# A nanobody against a DUF2513 domain-containing protein

The binder covers a patch where a helix lies beside a short strand, joined by a loop, on a DUF2513 domain-containing protein from Planctomycetota.

Target sequence: MKRDMVLVRKLLEFIEAKGARLFKGSIQIEGYEREQITLHLYLLADAGFIELGQDTLADKGPLVLTWKGCDYLDELKAQDRK

Starting nanobody: QVQLVETGGGLVQAGGSLRLSCAASGSTSSLKEVGWFRQAPGKEREFVATILLRLGVLYYADSVKGRFTISRDNGKNMVYLQMHSLKPEDTAIYYCAADRSPRSPFSDDAEYWGQGTQVTVSS

The two are predicted to dock like this:
Amino acid sequence: MKRDMVLVRKLLEFIEAKGARLFKGSIQIEGYEREQITLHLYLLADAGFIELGQDTLADKGPLVLTWKGCDYLDELKAQDRK
Amino acid sequence: QVQLVETGGGLVQAGGSLRLSCAASGSTSSLKEVGWFRQAPGKEREFVATILLRLGVLYYADSVKGRFTISRDNGKNMVYLQMHSLKPEDTAIYYCAADRSPRSPFSDDAEYWGQGTQVTVSS
């Protein structure tokens, strides 16, 4: 499965707005399957852009941007063509 | 400058379904987040579900996941809460709320509120 860069940006923006050290609840995104969302969250964690706890998605735990994640999102925002 | 009006509340037996509607009017293009809270008598108002409009991200409280679905109608300024598998503990006044800036959590100090619609689930 290819990385979906639109989904990557949506997830980073969501975590910027709603992320927490003790994140709980569930997320869905219009146009995306649960498996796509879960995979991209793991990809973002592997890249060092977010902190994703082992139990965050199943129960509760950290879901926050790292320093690198903040910088990457700032970079994406700077590329906007409005 | 935004007005929110809820409809669709009522009395339903346990295991039943209801669909709530929130109609937004006024300066609605500035809204970034619309969602639902509920309050049972003698309890604090609690978060139910929200949609981040630009992102299309839907976010649910644990107590309703898998049973409730938030959605919107493109171009009609409507947000819906489809409720299934209703339980007596879902009995509450349900409020539509909206903000021009997303928050964590989507809090009970939201900028705009509807007057609420009663949902009563009987056994």

Numbering runs sequentially along each chain rather than by an antibody scheme. All structures and outcomes here are computed, and none comes from an experiment.

The target's helix presents Lys10, Glu13, Phe14, Ala17 and Lys18. The loop carries Phe23 to Gly25, and the strand runs from Ser26 to Ile29, followed by Glu30. The binder's CDR2 and adjoining framework pair with this strand, while CDR3 lies by Lys18. Binder residues Glu33, Arg54 and Arg72 form salt bridges with target Lys18, Glu13 and Glu30, respectively. Each round alters the working design, the best so far. Below, residues numbered up to 30 are the target's, and higher ones are the binder's unless stated.

1. The first round changes Pro102 to Thr and Phe106 to Tyr in CDR3. The proline grazes target Ala17 and Lys18, and the phenylalanine grazes Lys18. The calculation favors the pair, which enters the working design. Thr102 packs against Ala17, while Tyr106 lies on Lys24 and hydrogen-bonds to its backbone. The added hydroxyl plausibly anchors the ring, though either substitution could supply the gain.

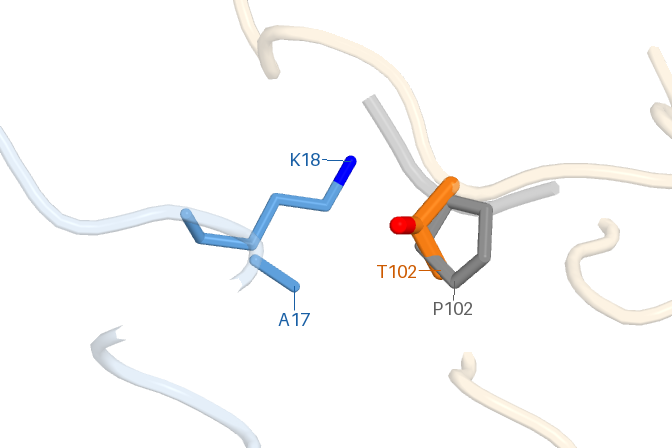
Pro102 to Thr near Ala17 and Lys18, with the old side chain gray, the new one orange and target residues blue. Dashes in these pictures mark polar contacts in a single prediction; the text follows the consensus of the predictions, so the two can differ.

2. Leu58 to Tyr and Tyr59 to Val alter CDR2. Leu58 pairs with target Gln28, while Tyr59 covers Phe14, Phe23 and Gly25 and bonds to the Lys24 backbone. The variant ranks worse. Tyr58 adds a hydrogen bond to Glu30, but Val59 loses Phe23 and Lys24, probably because it is too short to span the site.

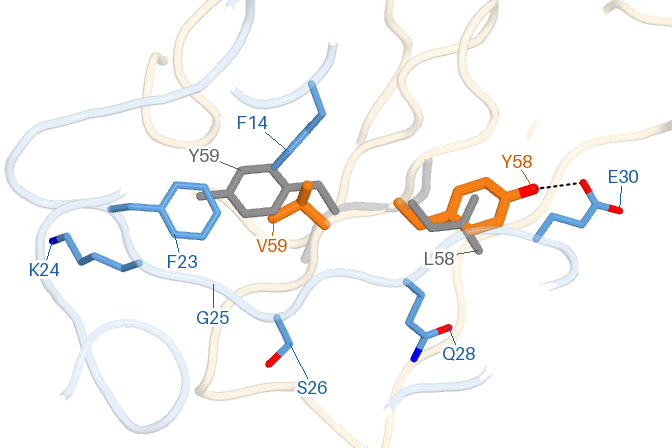
Leu58 to Tyr and Tyr59 to Val, with target Phe14, Phe23, Lys24, Gln28 and Glu30.

3. Arg54 to Ser replaces the salt-bridge partner of target Glu13, and Tyr106 to Phe alters the ring on Lys24. This combination underperforms in silico. Ser54 only brushes Lys10, and Phe106 only brushes Lys18. The lost charge pair and the lost hydrogen bond may both matter.

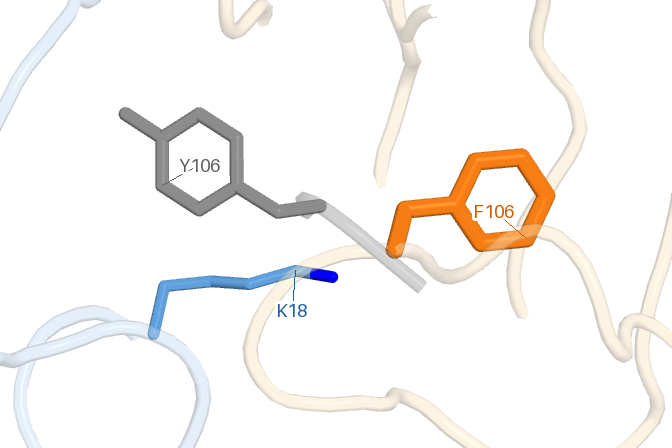
Tyr106 to Phe near target Lys18, with the old binder laid onto the new pose.

4. Leu55 to Glu is paired with Val57 to His. Leu55 rests on target Glu13 and bonds through its backbone to Lys10, while Val57 sits against Phe14 and Ile29. The substitutions are predicted to be very damaging, and no reliable complex emerges. An acid beside Glu13 and a polar ring against hydrophobic residues are both plausible causes.

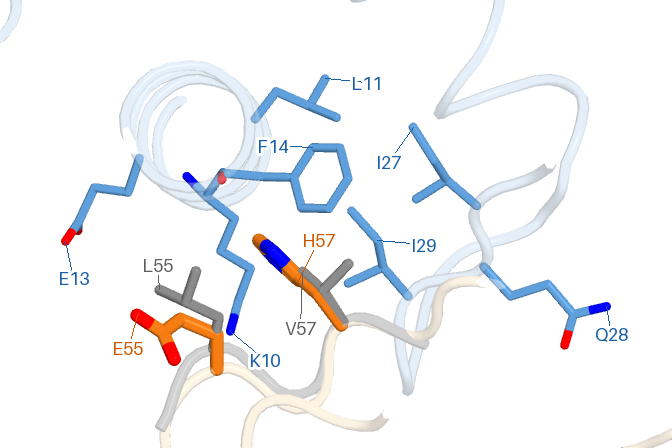
Leu55 to Glu and Val57 to His, laid onto the earlier pose near target Lys10, Glu13, Phe14 and Ile29.

5. Arg103 to Lys and Pro105 to Ala change two CDR3 neighbors of target Lys18, the first bonded to it through the backbone and the second packed against it. The modelled interaction gets stronger, and both substitutions are carried forward. Both contacts persist, and Tyr59 now also reaches Lys18 and Ile27. Removing the proline may let the loop settle, but the contacts do not establish this.

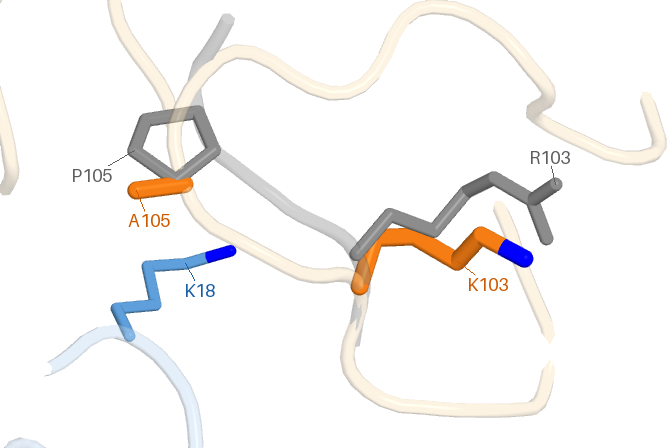
Arg103 to Lys and Pro105 to Ala beside target Lys18.

6. Gly56 to Lys comes with Tyr59 to Leu. The glycine makes a backbone hydrogen bond with target Glu30, and the tyrosine bridges helix, loop and strand. The calculation strongly disfavors the result. Lys56 loses that bond, the Arg72 salt bridge disappears, and Leu59 misses Lys18, Lys24 and Ile27. A side chain at 56 may disturb the backbone pairing.

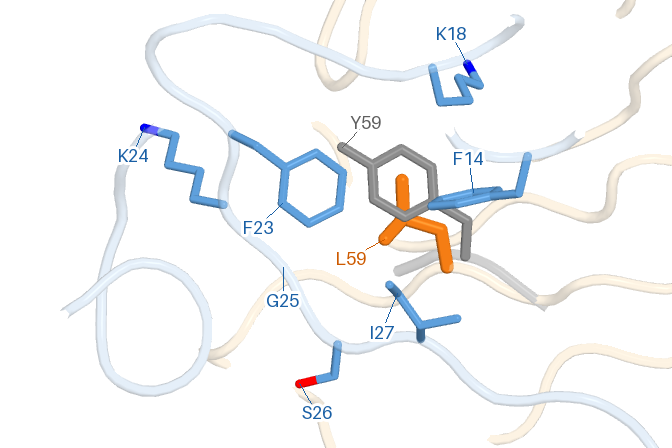
Tyr59 to Leu among target Phe14, Lys18 and Phe23 to Ile27.

7. Ala105 to Pro and Tyr106 to Phe restore two starting residues, replacing side chains that lie on target Lys18 and Lys24. The design ranks far worse. Pro105 hardly meets Lys18, Phe106 finds no lasting partner, and Thr102 leaves Ala17, suggesting that CDR3 as a whole sits less closely.

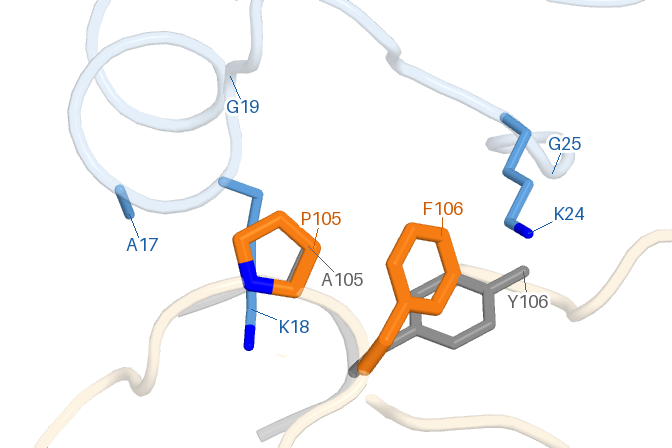
Ala105 to Pro and Tyr106 to Phe near target Ala17, Lys18 and Lys24.

8. Tyr59 to Arg replaces the ring on target Phe14, and Ser104 to Asp changes a residue at the fringe of Ala17 and Lys18. The modelled interaction becomes much weaker. Arg59 keeps the bond to Lys24 but none of the packing, Asp104 forms no salt bridge, and Tyr60 unpairs from Ser26. Hydrogen bonding alone seems insufficient at 59.

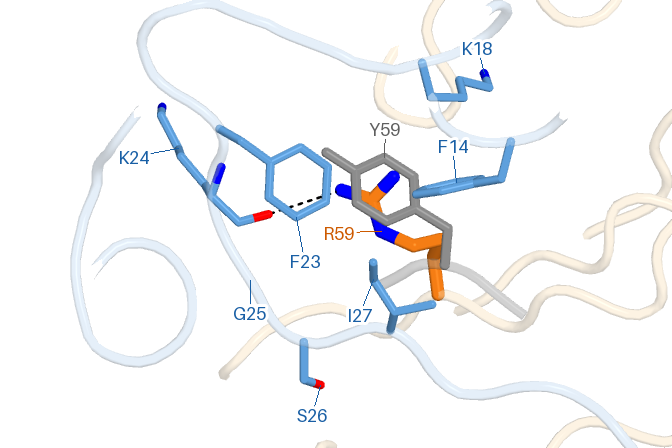
Tyr59 to Arg with target Phe14, Lys18 and Phe23 to Ile27.

9. This round takes Leu55 to Tyr and Leu58 to Gln, at side chains resting on target Glu13 and Gln28. The pair underperforms severely, leaving no trustworthy pose. Losing leucine's fit against the helix or the strand could be responsible, but there are no contacts to inspect.

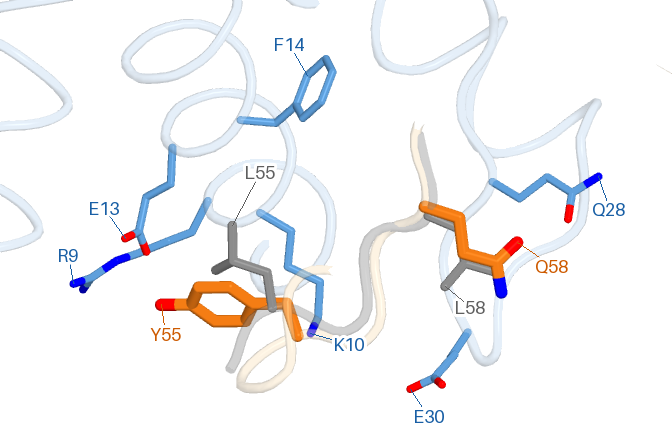
Leu55 to Tyr and Leu58 to Gln, laid onto the earlier pose near target Lys10, Glu13 and Gln28.

10. Tyr59 to Val, at the center of the patch, now accompanies Ala105 to Trp, beside target Lys18. The predicted damage is large. Trp105 spreads across Lys18 and Phe23 to Gly25, while Val59 retains only Phe14. The indole covers much of the tyrosine's former ground, apparently without replacing its contribution.

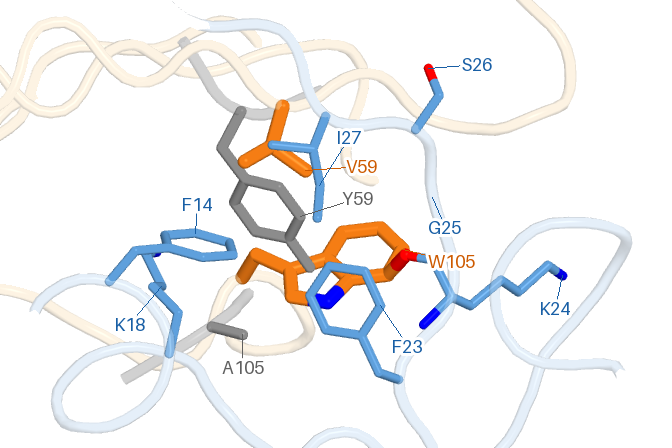
Tyr59 to Val and Ala105 to Trp, with target Phe14, Lys18 and Phe23 to Ile27.

11. Leu52 to Phe enlarges a residue touching target Lys18, and Arg54 to His shortens the partner of Glu13. The calculation disfavors them. Phe52 gains Phe14 and Ala17, but His54 scarcely reaches Glu13. The extra packing may not repay the lost salt bridge.

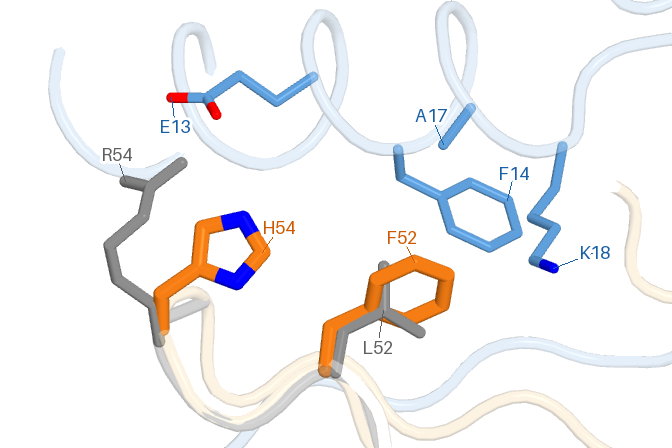
Leu52 to Phe and Arg54 to His facing target Glu13, Phe14, Ala17 and Lys18.

12. Gly56 to Asp and Leu58 to Met alter residues paired with target Glu30 and Gln28. The variant ranks worse. Met58 preserves leucine's contacts, but the backbone bond and the Arg72 salt bridge to Glu30 both vanish. Lysine at 56 accompanied the same losses, which points to shape more than charge.

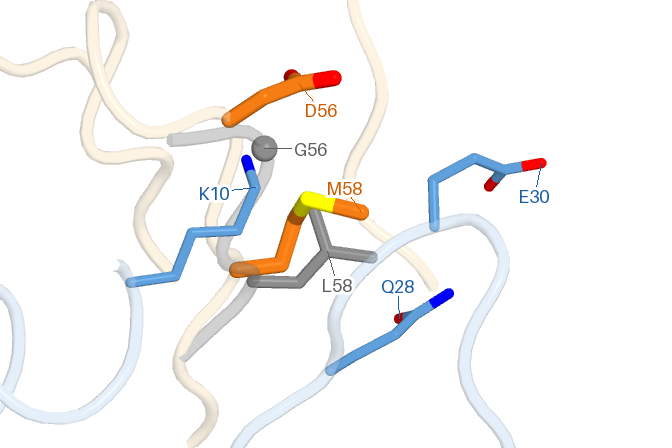
Gly56 to Asp and Leu58 to Met near target Lys10, Gln28 and Glu30.

13. Ser104 to Thr, at the edge of target Ala17 and Lys18, is combined with Tyr106 to Phe, on Lys24. The modelled interaction weakens sharply. Thr104 stays peripheral, Phe106 leaves Lys24, and Tyr59 loses Lys18. The missing hydroxyl is a likely contributor, although threonine's branching may also count.

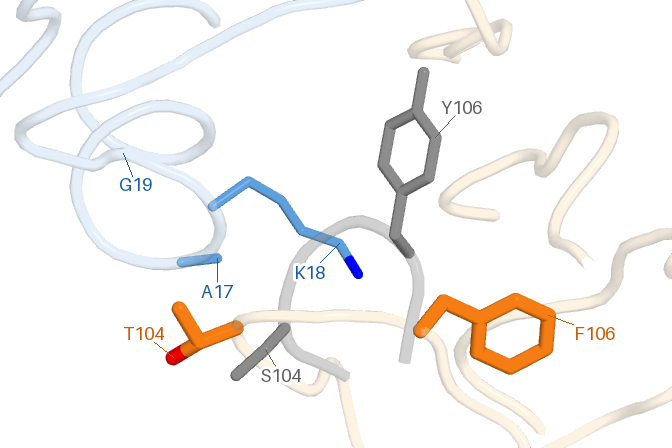
Ser104 to Thr and Tyr106 to Phe near target Ala17 to Gly19, with the old binder laid onto the new pose.

14. Leu52 to Asn and Tyr59 to Phe change two residues packed against target Lys18, the tyrosine also bonding to Lys24. The design underperforms by a wide margin. Asn52 makes no stable contact. Phe59 still covers Phe14 but cannot make the hydrogen bond, and Ala105 and Tyr106 lose their packing. The hydroxyl may help position the ring and the neighboring CDR3.

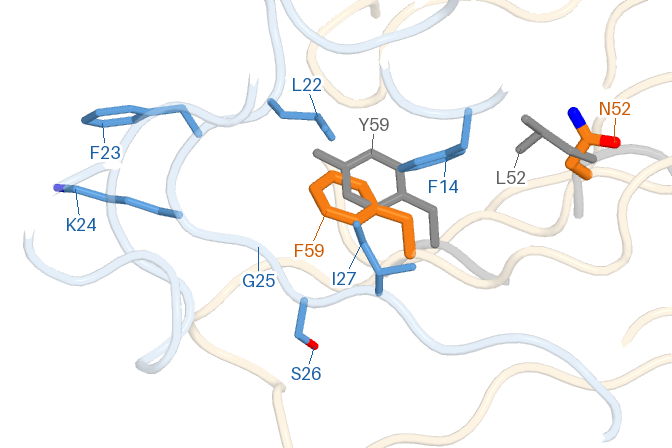
Leu52 to Asn and Tyr59 to Phe, with target Phe14 and Leu22 to Ile27.

15. Leu58 to Ile, against target Gln28, joins Tyr106 to Phe, against Lys24. The calculation heavily disfavors this pairing. Ile58 keeps the Gln28 contacts, whereas Phe106 leaves Lys24, and both Tyr59 and Ala105 come off Lys18. That pattern implicates position 106 without isolating it.

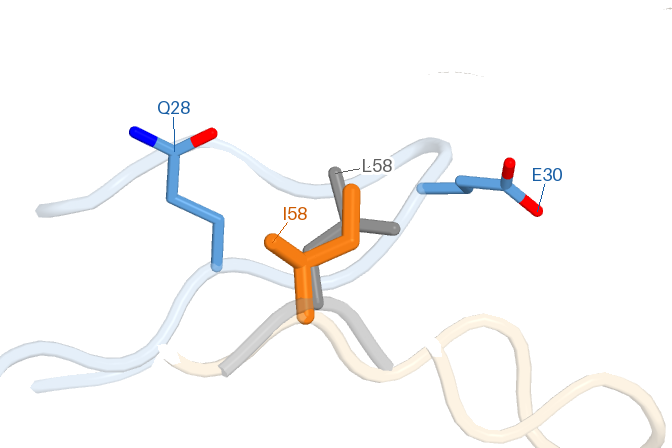
Leu58 to Ile beside target Gln28 and Glu30.

16. Leu52 to Thr and Arg54 to Leu replace the residue packed on target Lys18 and the partner of Glu13. The variant ranks far worse and has no dependable pose. Leucine cannot form the salt bridge and threonine offers less nonpolar surface, so the hold on the helix may suffer twice.

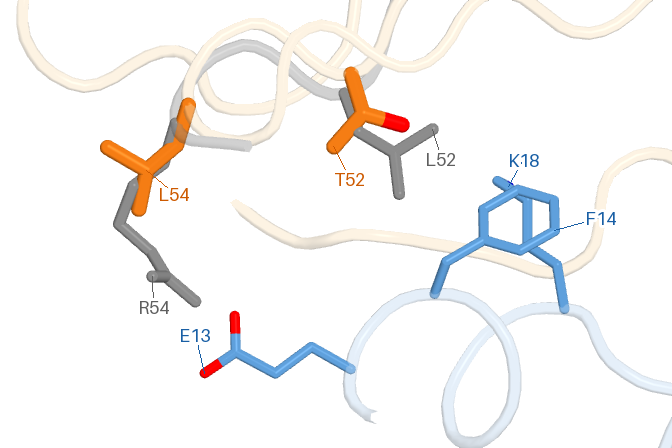
Leu52 to Thr and Arg54 to Leu near target Glu13, Phe14 and Lys18.

17. Leu55 to Phe, beside target Lys10 and Glu13, is tried with Tyr106 to Phe, on Lys24. The change is predicted to be highly damaging, with no credible placement of the binder. Other variants carrying Phe106 retain a pose, whereas every Leu55 replacement coincides with its loss, suggesting that this site is particular about shape.

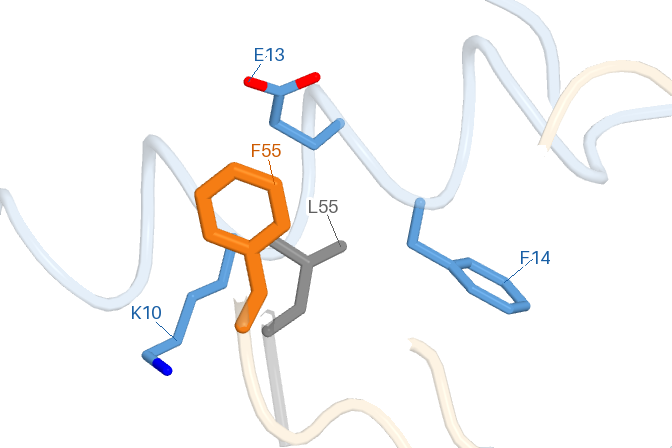
Leu55 to Phe beside target Lys10, Glu13 and Phe14.

The best design overall is the working design from round 5, carrying Pro102 to Thr, Arg103 to Lys, Pro105 to Ala and Phe106 to Tyr. It ranks far better than the start, and its interface is predicted with confidence.

Final sequence: QVQLVETGGGLVQAGGSLRLSCAASGSTSSLKEVGWFRQAPGKEREFVATILLRLGVLYYADSVKGRFTISRDNGKNMVYLQMHSLKPEDTAIYYCAADRSTKSAYSDDAEYWGQGTQVTVSS

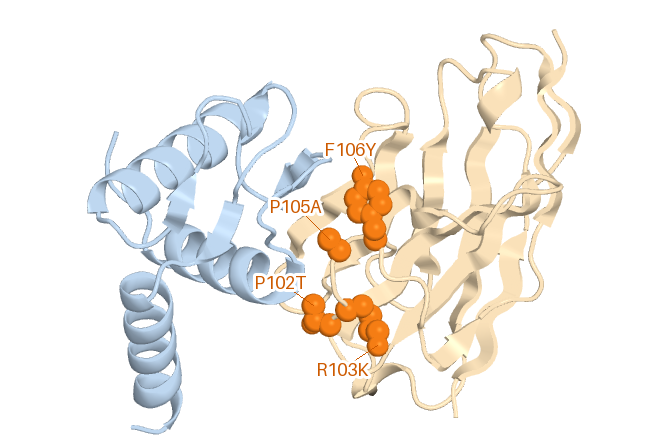
The final complex, with the target pale blue, the binder pale orange and side chains that differ from the start as orange spheres.

Because substitutions come in pairs, the preference at each position is an inference. The predictions favor a binder that pairs with the target's strand through Gly56, Leu58 and Tyr60, and sets Tyr59 over Phe14 with its hydroxyl on the Lys24 backbone. They favor aliphatic side chains at 52, 55 and 57, and complementary charges at Glu33, Arg54 and Arg72. In CDR3, they prefer Thr102, Lys103 and a small Ala105 along Ala17 and Lys18, with Tyr106 against Lys24. They argue against any side chain at 56, acidic or aromatic residues at 55, loss of the long cation at 54, and replacement of the tyrosine at 59 or 106, even by phenylalanine.